# Editing a nanobody against a FeoA-like protein

Our target is the ferrous iron transporter FeoA-like domain-containing protein from Sphingomonadales.

Here is its sequence: MTLDLLPIDQRARIVAVDWNALVPEEARRLRALGLEEGATVSVSHRGVAGGRDPIAIAIGRMTIAVRRAHAIAMEVSPL

And here is the starting nanobody, numbered sequentially along the chain: DVQLVESGGGLVQPGGSLRLSCAASGFAHELQTMGWFRQAPGKEREFIGAIEVLSGKIYYAVSEKGRFTISRDNSKNTLYLQMNSLRPEDTAVYYCAAATEVLLEFEPHFFSYWGQGTLVTVSS

Predicted starting complex, target first:
Amino acid sequence: MTLDLLPIDQRARIVAVDWNALVPEEARRLRALGLEEGATVSVSHRGVAGGRDPIAIAIGRMTIAVRRAHAIAMEVSPL
Amino acid sequence: DVQLVESGGGLVQPGGSLRLSCAASGFAHELQTMGWFRQAPGKEREFIGAIEVLSGKIYYAVSEKGRFTISRDNSKNTLYLQMNSLRPEDTAVYYCAAATEVLLEFEPHFFSYWGQGTLVTVSS
Repeated sequence: MTLDLLPIDQRARIVAVDWNALVPEEARRLRALGLEEGATVSVSHRGVAGGRDPIAIAIGRMTIAVRRAHAIAMEVSPL
Repeated sequence: DVQLVESGGGLVQPGGSLRLSCAASGFAHELQTMGWFRQAPGKEREFIGAIEVLSGKIYYAVSEKGRFTISRDNSKNTLYLQMNSLRPEDTAVYYCAAATEVLLEFEPHFFSYWGQGTLVTVSS
């Protein structure tokens, strides 16, 4: 399943990232933040009512705000 | 909740320097991004730069030309903006902003907390 479909507070492992679907600068930044294959993540909250952007991703001590397009590029396996 | 209070604005001559401060209080331990914006009369808020609290990594707007330096004192939860070689075009209200997330994009609507702003006037 893609990360945008992961239920809030469900732990998952990133199993693949479609780096070619992402703007190269954003891909480099996401990778530098640790959002890559093997990372354990969860969704902590989502954006305002009516929108699902941004999606707040918990990884380690960080919470990273991503757009839905970023989350779609990330395939996860629930733990 | 988090409260942000800016200080250090004022009147300065062209070529001068100012150091702005932004004190964060309340549940400031939850902040993961802090940054500076400015808004000149009749213009939209303009991103200046931001710091990731945990990593210390600093980002500047693409248009930033190296006259401004961002720093943060972790022990005081205080963000600074050192502005050098000020020009009349730098006249604006300067805002401190913060978020509980690490941000990929520094658009105003991603920042949940805002100060009331401090006026910087650069004039002879």

Every structure and every effect on binding that follows is a computer prediction, and none has been measured.

## 1. Serine in place of Gln32

We begin in the binder's CDR1 loop with serine in place of Gln32, which scores level with the starting design. Glutamine lies against the target's Met62 and Thr63 and hydrogen-bonds to the Thr63 backbone. The shorter serine makes no lasting contact, while binder Leu104 picks up target Glu26. The glutamine's contacts appear dispensable. The starting design remains our template, meaning the best design so far, on which each edit is made.

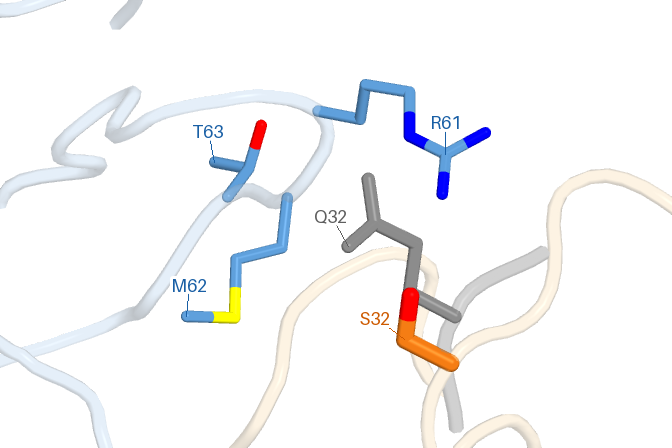
Serine (orange) in place of binder Gln32 (gray), with target Arg61, Met62 and Thr63 in blue. The close-ups each come from a single predicted structure, whose polar contacts are dashed; the text counts only contacts that most of the models share.

## 2. Glycine in place of Leu104

In CDR3, glycine in place of Leu104 scores far below the template. Leucine nestles among target Arg29, Leu30, Val66 and His70, and its backbone hydrogen-bonds to Arg29. With glycine, the nanobody cannot be placed reliably, so we have no new contacts to read. Removing the side chain plausibly leaves a hollow and makes the loop floppier.

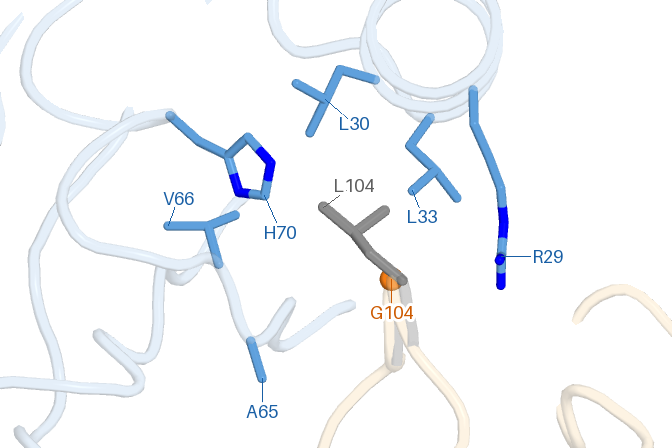
Glycine in place of binder Leu104, laid onto the template's pose near target Arg29, Leu30, Val66 and His70.

## 3. Threonine in place of Glu105

One residue along, threonine in place of Glu105 comes out ahead in the prediction. Glutamate forms a salt bridge with target Arg67, but it also sits near the target's negatively charged Glu26. Neutral threonine still touches Arg67, and binder Glu107 takes up the salt bridge. Binder Leu104 gains a backbone hydrogen bond with target Ala65, although binder Gln32 and Val102 give up some contact. The likely benefit is less repulsion while Arg67 keeps a partner. This variant becomes the template.

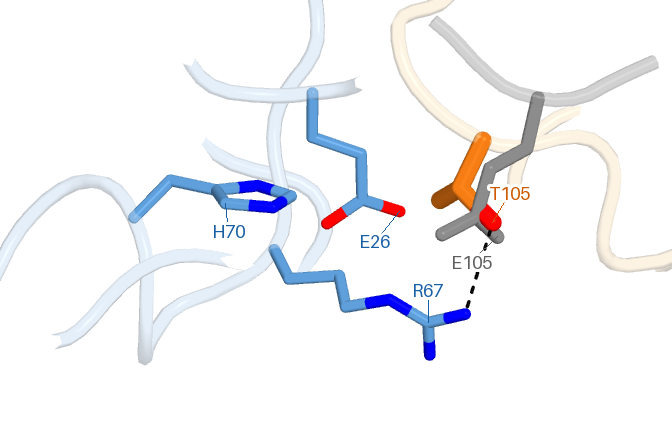
Threonine in place of binder Glu105, with target Glu26, Arg67 and His70.

## 4. Arginine in place of Val102

Arginine in place of Val102, also in CDR3, scores below the new template. Valine touches the target's Leu33 and Met62, while its backbone pairs with Thr63 and Ala65 on a target strand. Arginine preserves that pairing and the Met62 contact, but loses Leu33. A long, charged side chain seems a poor match for this greasy spot between helix and strand.

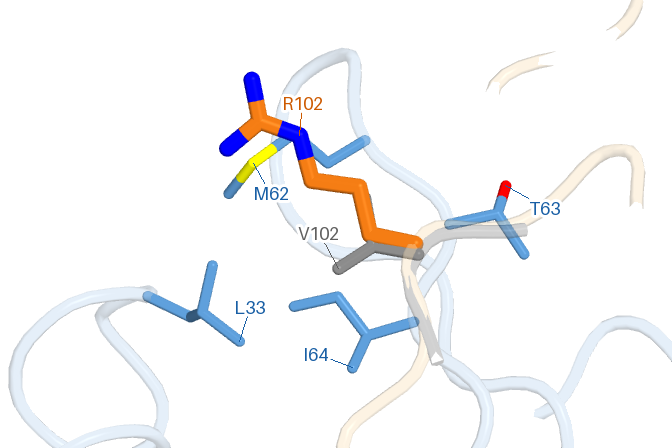
Arginine in place of binder Val102, beside target Leu33, Met62, Thr63 and Ile64.

## 5. Lysine in place of Phe110

With lysine in place of Phe110, later in CDR3, the variant comes out far behind in the prediction. In the template, the phenylalanine ring rests against target Asp53, Pro54, Ala65, Val66 and Arg67. The lysine variant yields no trustworthy arrangement of the complex. We can infer that a thin, flexible, charged chain cannot cover this surface as a broad ring does.

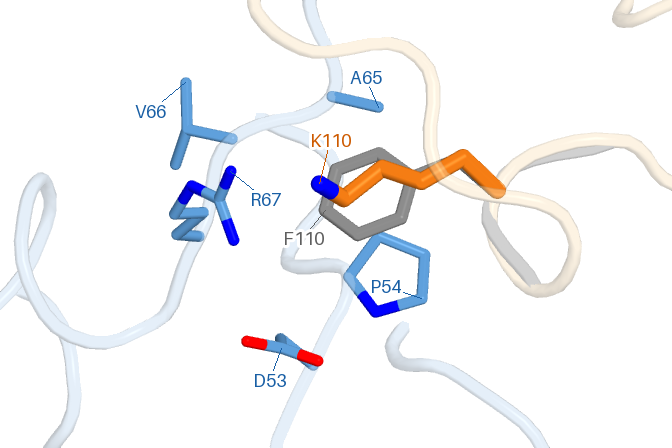
Lysine in place of binder Phe110, laid onto the template's pose near target Asp53, Pro54, Ala65, Val66 and Arg67.

## 6. Glutamine in place of Glu101

Now take glutamine in place of Glu101, early in CDR3. It scores below the template. Glutamate hydrogen-bonds to target His45 and lies across His45, Thr63 and Ala65. Glutamine keeps Thr63 and Ala65 but lets go of the histidine. The side chains are nearly the same size, which points to chemistry: a carboxylate is probably the better hydrogen-bond acceptor for His45.

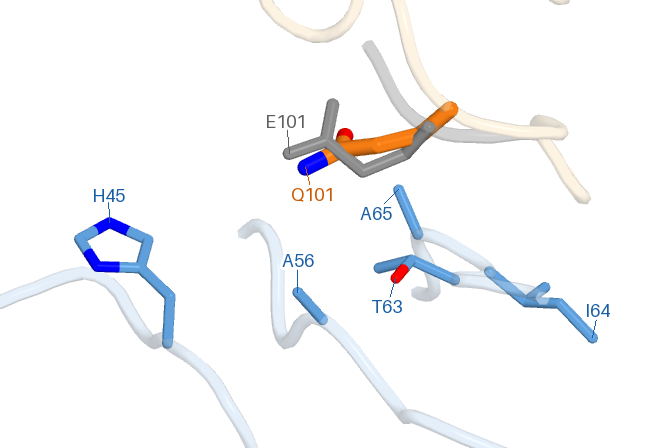
Glutamine in place of binder Glu101, with target His45, Thr63 and Ala65.

## 7. Lysine in place of Glu101

Reversing the charge, with lysine in place of Glu101, also comes out behind in the prediction. Lysine stays on target Thr63 and Ala65 and reaches Ala56, but it has none of glutamate's interaction with His45. Its charged amine cannot accept a hydrogen bond, and touching an extra alanine apparently does not make up for that.

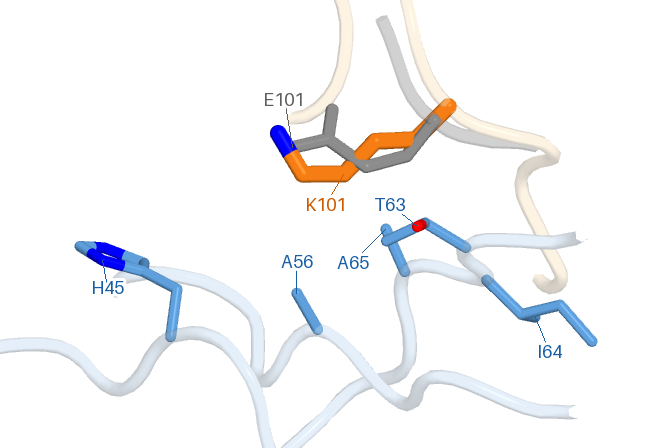
Lysine in place of binder Glu101, near target His45, Ala56, Thr63 and Ala65.

## 8. Aspartate in place of Leu104

Aspartate in place of Leu104 scores far below the template. Here the whole nanobody shifts. Where leucine sits among target Arg29, Leu30, Val66 and His70, aspartate ends up against target Arg52, hydrogen-bonded to its backbone. Binder Glu101 also loses target His45 and Thr63. Presumably a short, charged group is too costly to bury in leucine's partly hydrophobic site.

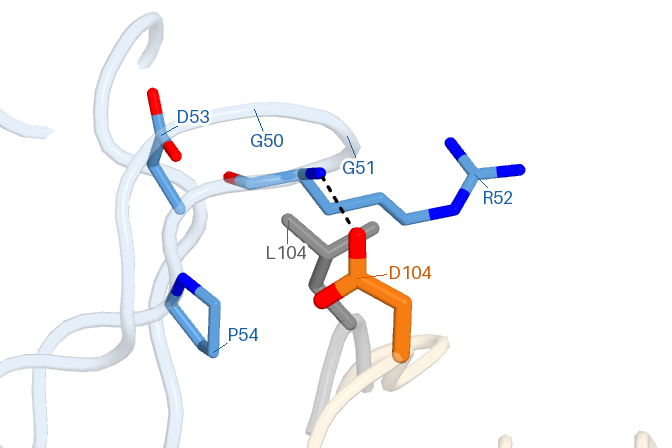
Aspartate in place of binder Leu104, with the old binder laid onto the new pose beside target Gly51, Arg52 and Asp53.

## 9. Isoleucine in place of Val102

Next comes isoleucine in place of Val102, and it scores above the template. Isoleucine retains valine's contacts with target Leu33 and Met62 and the backbone pairing with Thr63 and Ala65, and it also reaches Ile64. With the same branching and one more carbon, it seems to fill the hydrophobic space more completely. We carry Ile102 forward with Thr105.

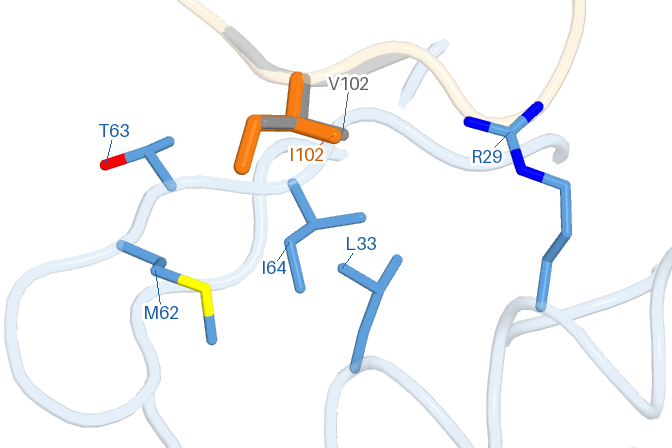
Isoleucine in place of binder Val102, among target Leu33, Met62, Thr63 and Ile64.

## 10. Tyrosine in place of Ile102

Tyrosine in place of Ile102 comes out behind in the prediction. The backbone pairing survives, as do the contacts with target Met62 and Ile64, but Leu33 drops away. Notice that arginine loses the same residue. This suggests that shape matters here: a compact, branched side chain can touch helix and strand together, while these larger ones miss the helix.

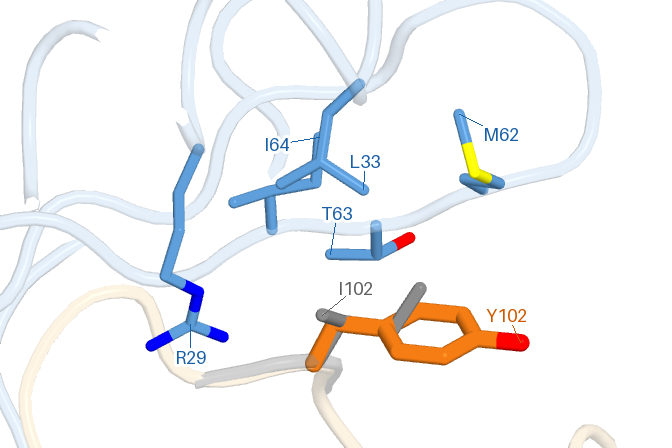
Tyrosine in place of binder Ile102, with target Leu33, Met62, Thr63 and Ile64.

## 11. Arginine in place of Glu52

Over in the binder's CDR2, arginine in place of Glu52 scores far below the template. Glutamate forms a salt bridge with target Arg29, whereas arginine only grazes target Leu33. The effects extend into CDR3, where Ile102 loses target Leu33, and Leu103 and Leu104 lose their backbone hydrogen bonds to target Arg29 and Ala65, respectively. Facing Arg29 with another positive charge probably unsettles the neighboring contacts as well.

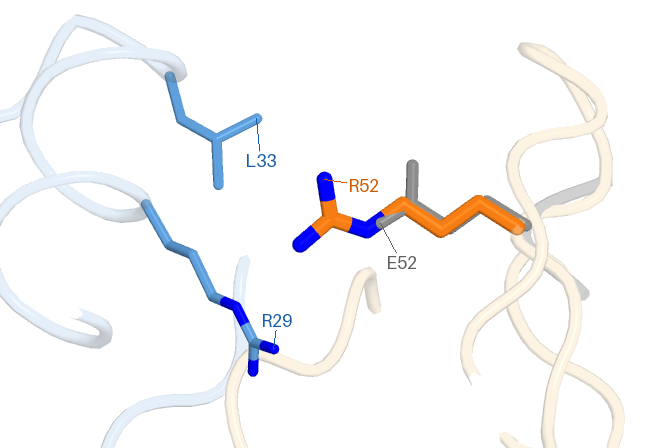
Arginine in place of binder Glu52, with target Arg29 and Leu33.

## 12. Lysine in place of Thr100

Lysine in place of Thr100 comes out about even in the prediction. Neither residue has any persistent contact with the target, even though this CDR3 position adjoins binder Glu101. The added length and charge seem to have nothing to act on, and the template keeps its threonine.

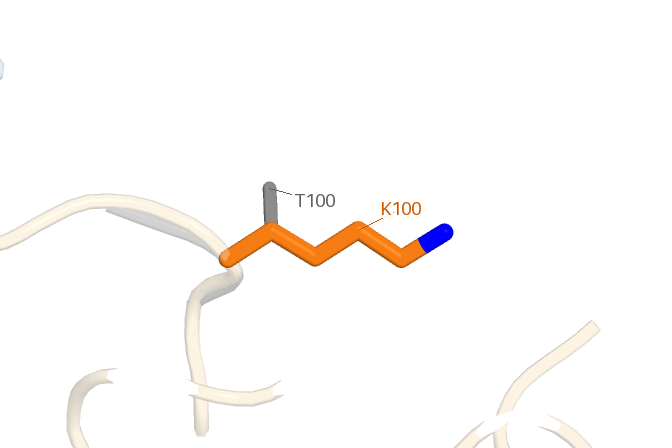
Lysine in place of binder Thr100, with no target residue close enough to draw.

## 13. Glutamine in place of Leu104

With glutamine in place of Leu104, the variant scores about level with the template. Glutamine gives up leucine's interactions with target Arg29, keeps Leu30, Val66 and the Ala65 backbone bond, and hydrogen-bonds to Glu26, His70 and the backbone of Arg67. Meanwhile, binder Ile102 slips off target Ile64, and binder Thr105 off Arg67. The new polar bonds appear to balance the losses, so the site can accommodate a neutral polar residue of roughly leucine's size. The template is unchanged.

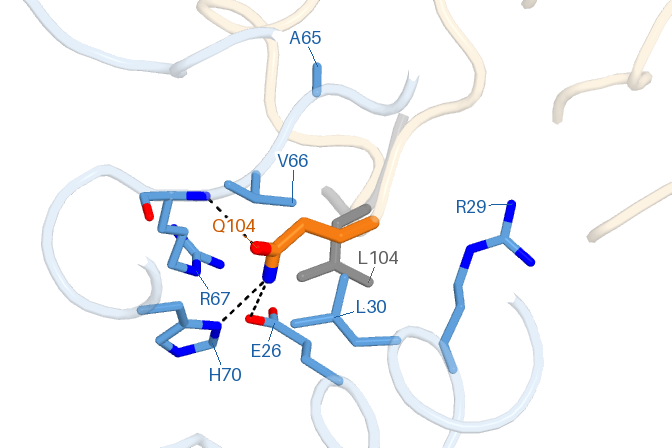
Glutamine in place of binder Leu104, among target Glu26, Arg29, Leu30, Val66, Arg67 and His70.

## 14. Glutamate in place of Thr105

Glutamate in place of Thr105 restores the starting residue, and it scores below the template. Where threonine simply touches target Arg67, glutamate regains its salt bridge, along with its closeness to target Glu26. Binder Gln32 recovers its bond to target Thr63, but binder Leu104 loses target Val66, His70 and the Ala65 backbone bond. We have now seen this exchange in both directions, and the salt bridge seems not to repay the repulsion and the disturbance next door.

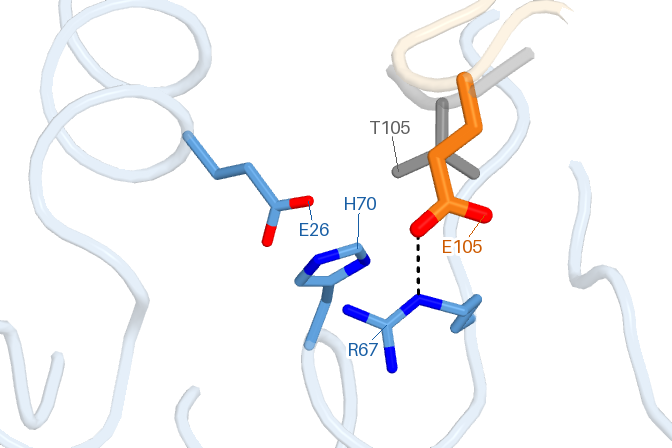
Glutamate in place of binder Thr105, with target Glu26, Arg67 and His70.

## 15. Glutamate in place of Phe110

The variant with glutamate in place of Phe110 comes out far behind in the prediction. The ring covers target Pro54, Ala65, Val66 and Arg67, while glutamate merely brushes Ala65. Binder Thr105 and Glu107 both lose Arg67, and binder Leu104 loses its backbone bond to Ala65. New contacts from binder Gln32 and Leu54 do not compensate. Taken with the lysine result, this suggests that the hydrophobic ring braces much of CDR3 against the target.

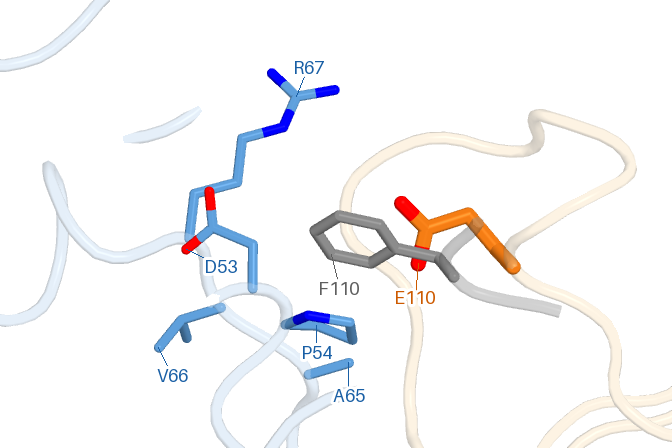
Glutamate in place of binder Phe110, near target Asp53, Pro54, Ala65, Val66 and Arg67.

## 16. Arginine in place of Glu101

Arginine in place of Glu101 scores far below the template. Like lysine, it lies along target Ala56, Thr63 and Ala65 and forfeits glutamate's hydrogen bond to His45. Binder His109 gains a bond to the backbone of target Arg52. Losing His45 is again the likely cost, though the contacts do not explain why this drop is larger than lysine's.

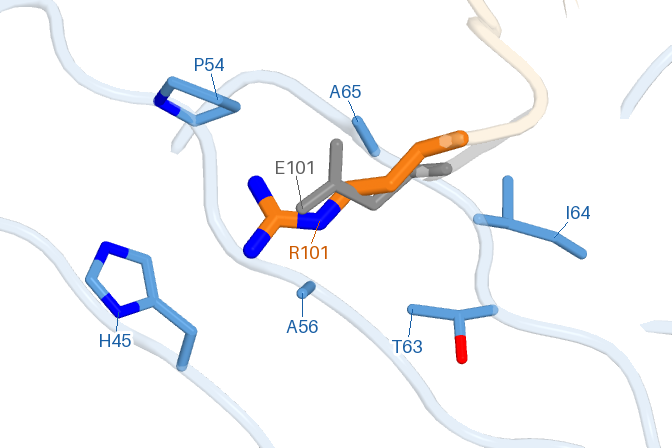
Arginine in place of binder Glu101, with target His45, Ala56, Thr63 and Ala65.

## 17. Isoleucine in place of Leu104

Isoleucine in place of Leu104 comes out ahead in the prediction. Like leucine, it touches target Arg29, Leu30 and His70, but it trades Val66 for Glu26 and Ile64. The position's backbone hydrogen bonds to Arg29 and Ala65 disappear, while binder Thr105 gains a hydrogen bond to target Arg67. Moving the branch closer to the backbone may improve the fit, although such a mixed exchange does not settle the cause. Ile104 joins the template.

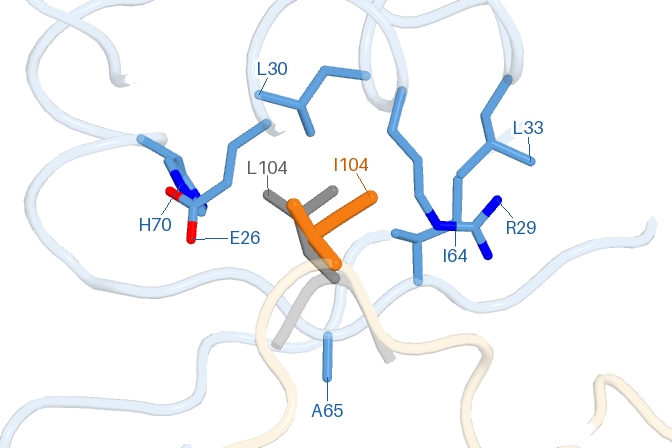
Isoleucine in place of binder Leu104, among target Glu26, Arg29, Leu30, Ile64 and His70.

## 18. Asparagine in place of Glu101

With asparagine in place of Glu101, the variant scores below the template. Asparagine still meets target Thr63 and Ala65, but glutamate's contact and hydrogen bond with His45 are gone. Being shorter and neutral, it probably lacks both the reach and the charge that suit this histidine. The template keeps Glu101.

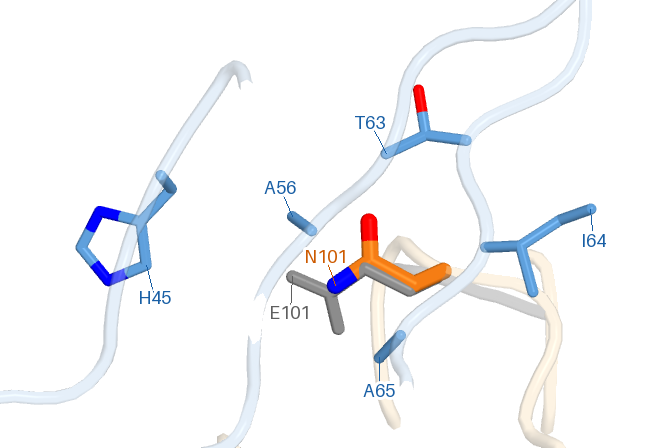
Asparagine in place of binder Glu101, beside target His45, Thr63 and Ala65.

## What this target wants from a binder

The best design overall carries isoleucine in place of Val102, isoleucine in place of Leu104 and threonine in place of Glu105. It comes out far ahead of the starting nanobody in the prediction, and its interface is modelled with confidence.

Here is its sequence: DVQLVESGGGLVQPGGSLRLSCAASGFAHELQTMGWFRQAPGKEREFIGAIEVLSGKIYYAVSEKGRFTISRDNSKNTLYLQMNSLRPEDTAVYYCAAATEILITFEPHFFSYWGQGTLVTVSS

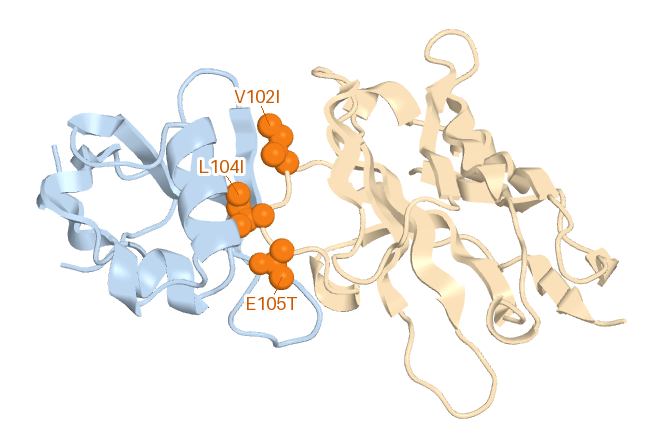
The whole final complex, with the target pale blue, the binder pale orange and the changed side chains, Ile102, Ile104 and Thr105, as orange spheres.

The predictions favor an interface carried mainly by CDR3. At binder position 102 they favor a compact, branched hydrophobic residue that touches target Leu33, Met62 and Ile64 while its backbone pairs with the target strand. At 104, isoleucine does best of the residues tried, with leucine and glutamine about equal behind it. At 110 they favor phenylalanine, spread over target Pro54 and Ala65 through Arg67.

Around that core, the preferred charge depends on the neighbors. Glutamate suits binder position 52, opposite target Arg29, and position 101, where every replacement tried loses target His45 and falls behind. At 105, near target Glu26, neutral threonine is preferred, leaving binder Glu107 to pair with target Arg67. Binder positions 32 and 100 look tolerant, though each is tested with only one edit.

For predicted binding, then, avoid a positive charge at binder position 52 or 101, and a negative one at 104 or 105. Avoid oversized side chains at 102, stripping 104 down to glycine, and exchanging the ring at 110 for a charge of either sign.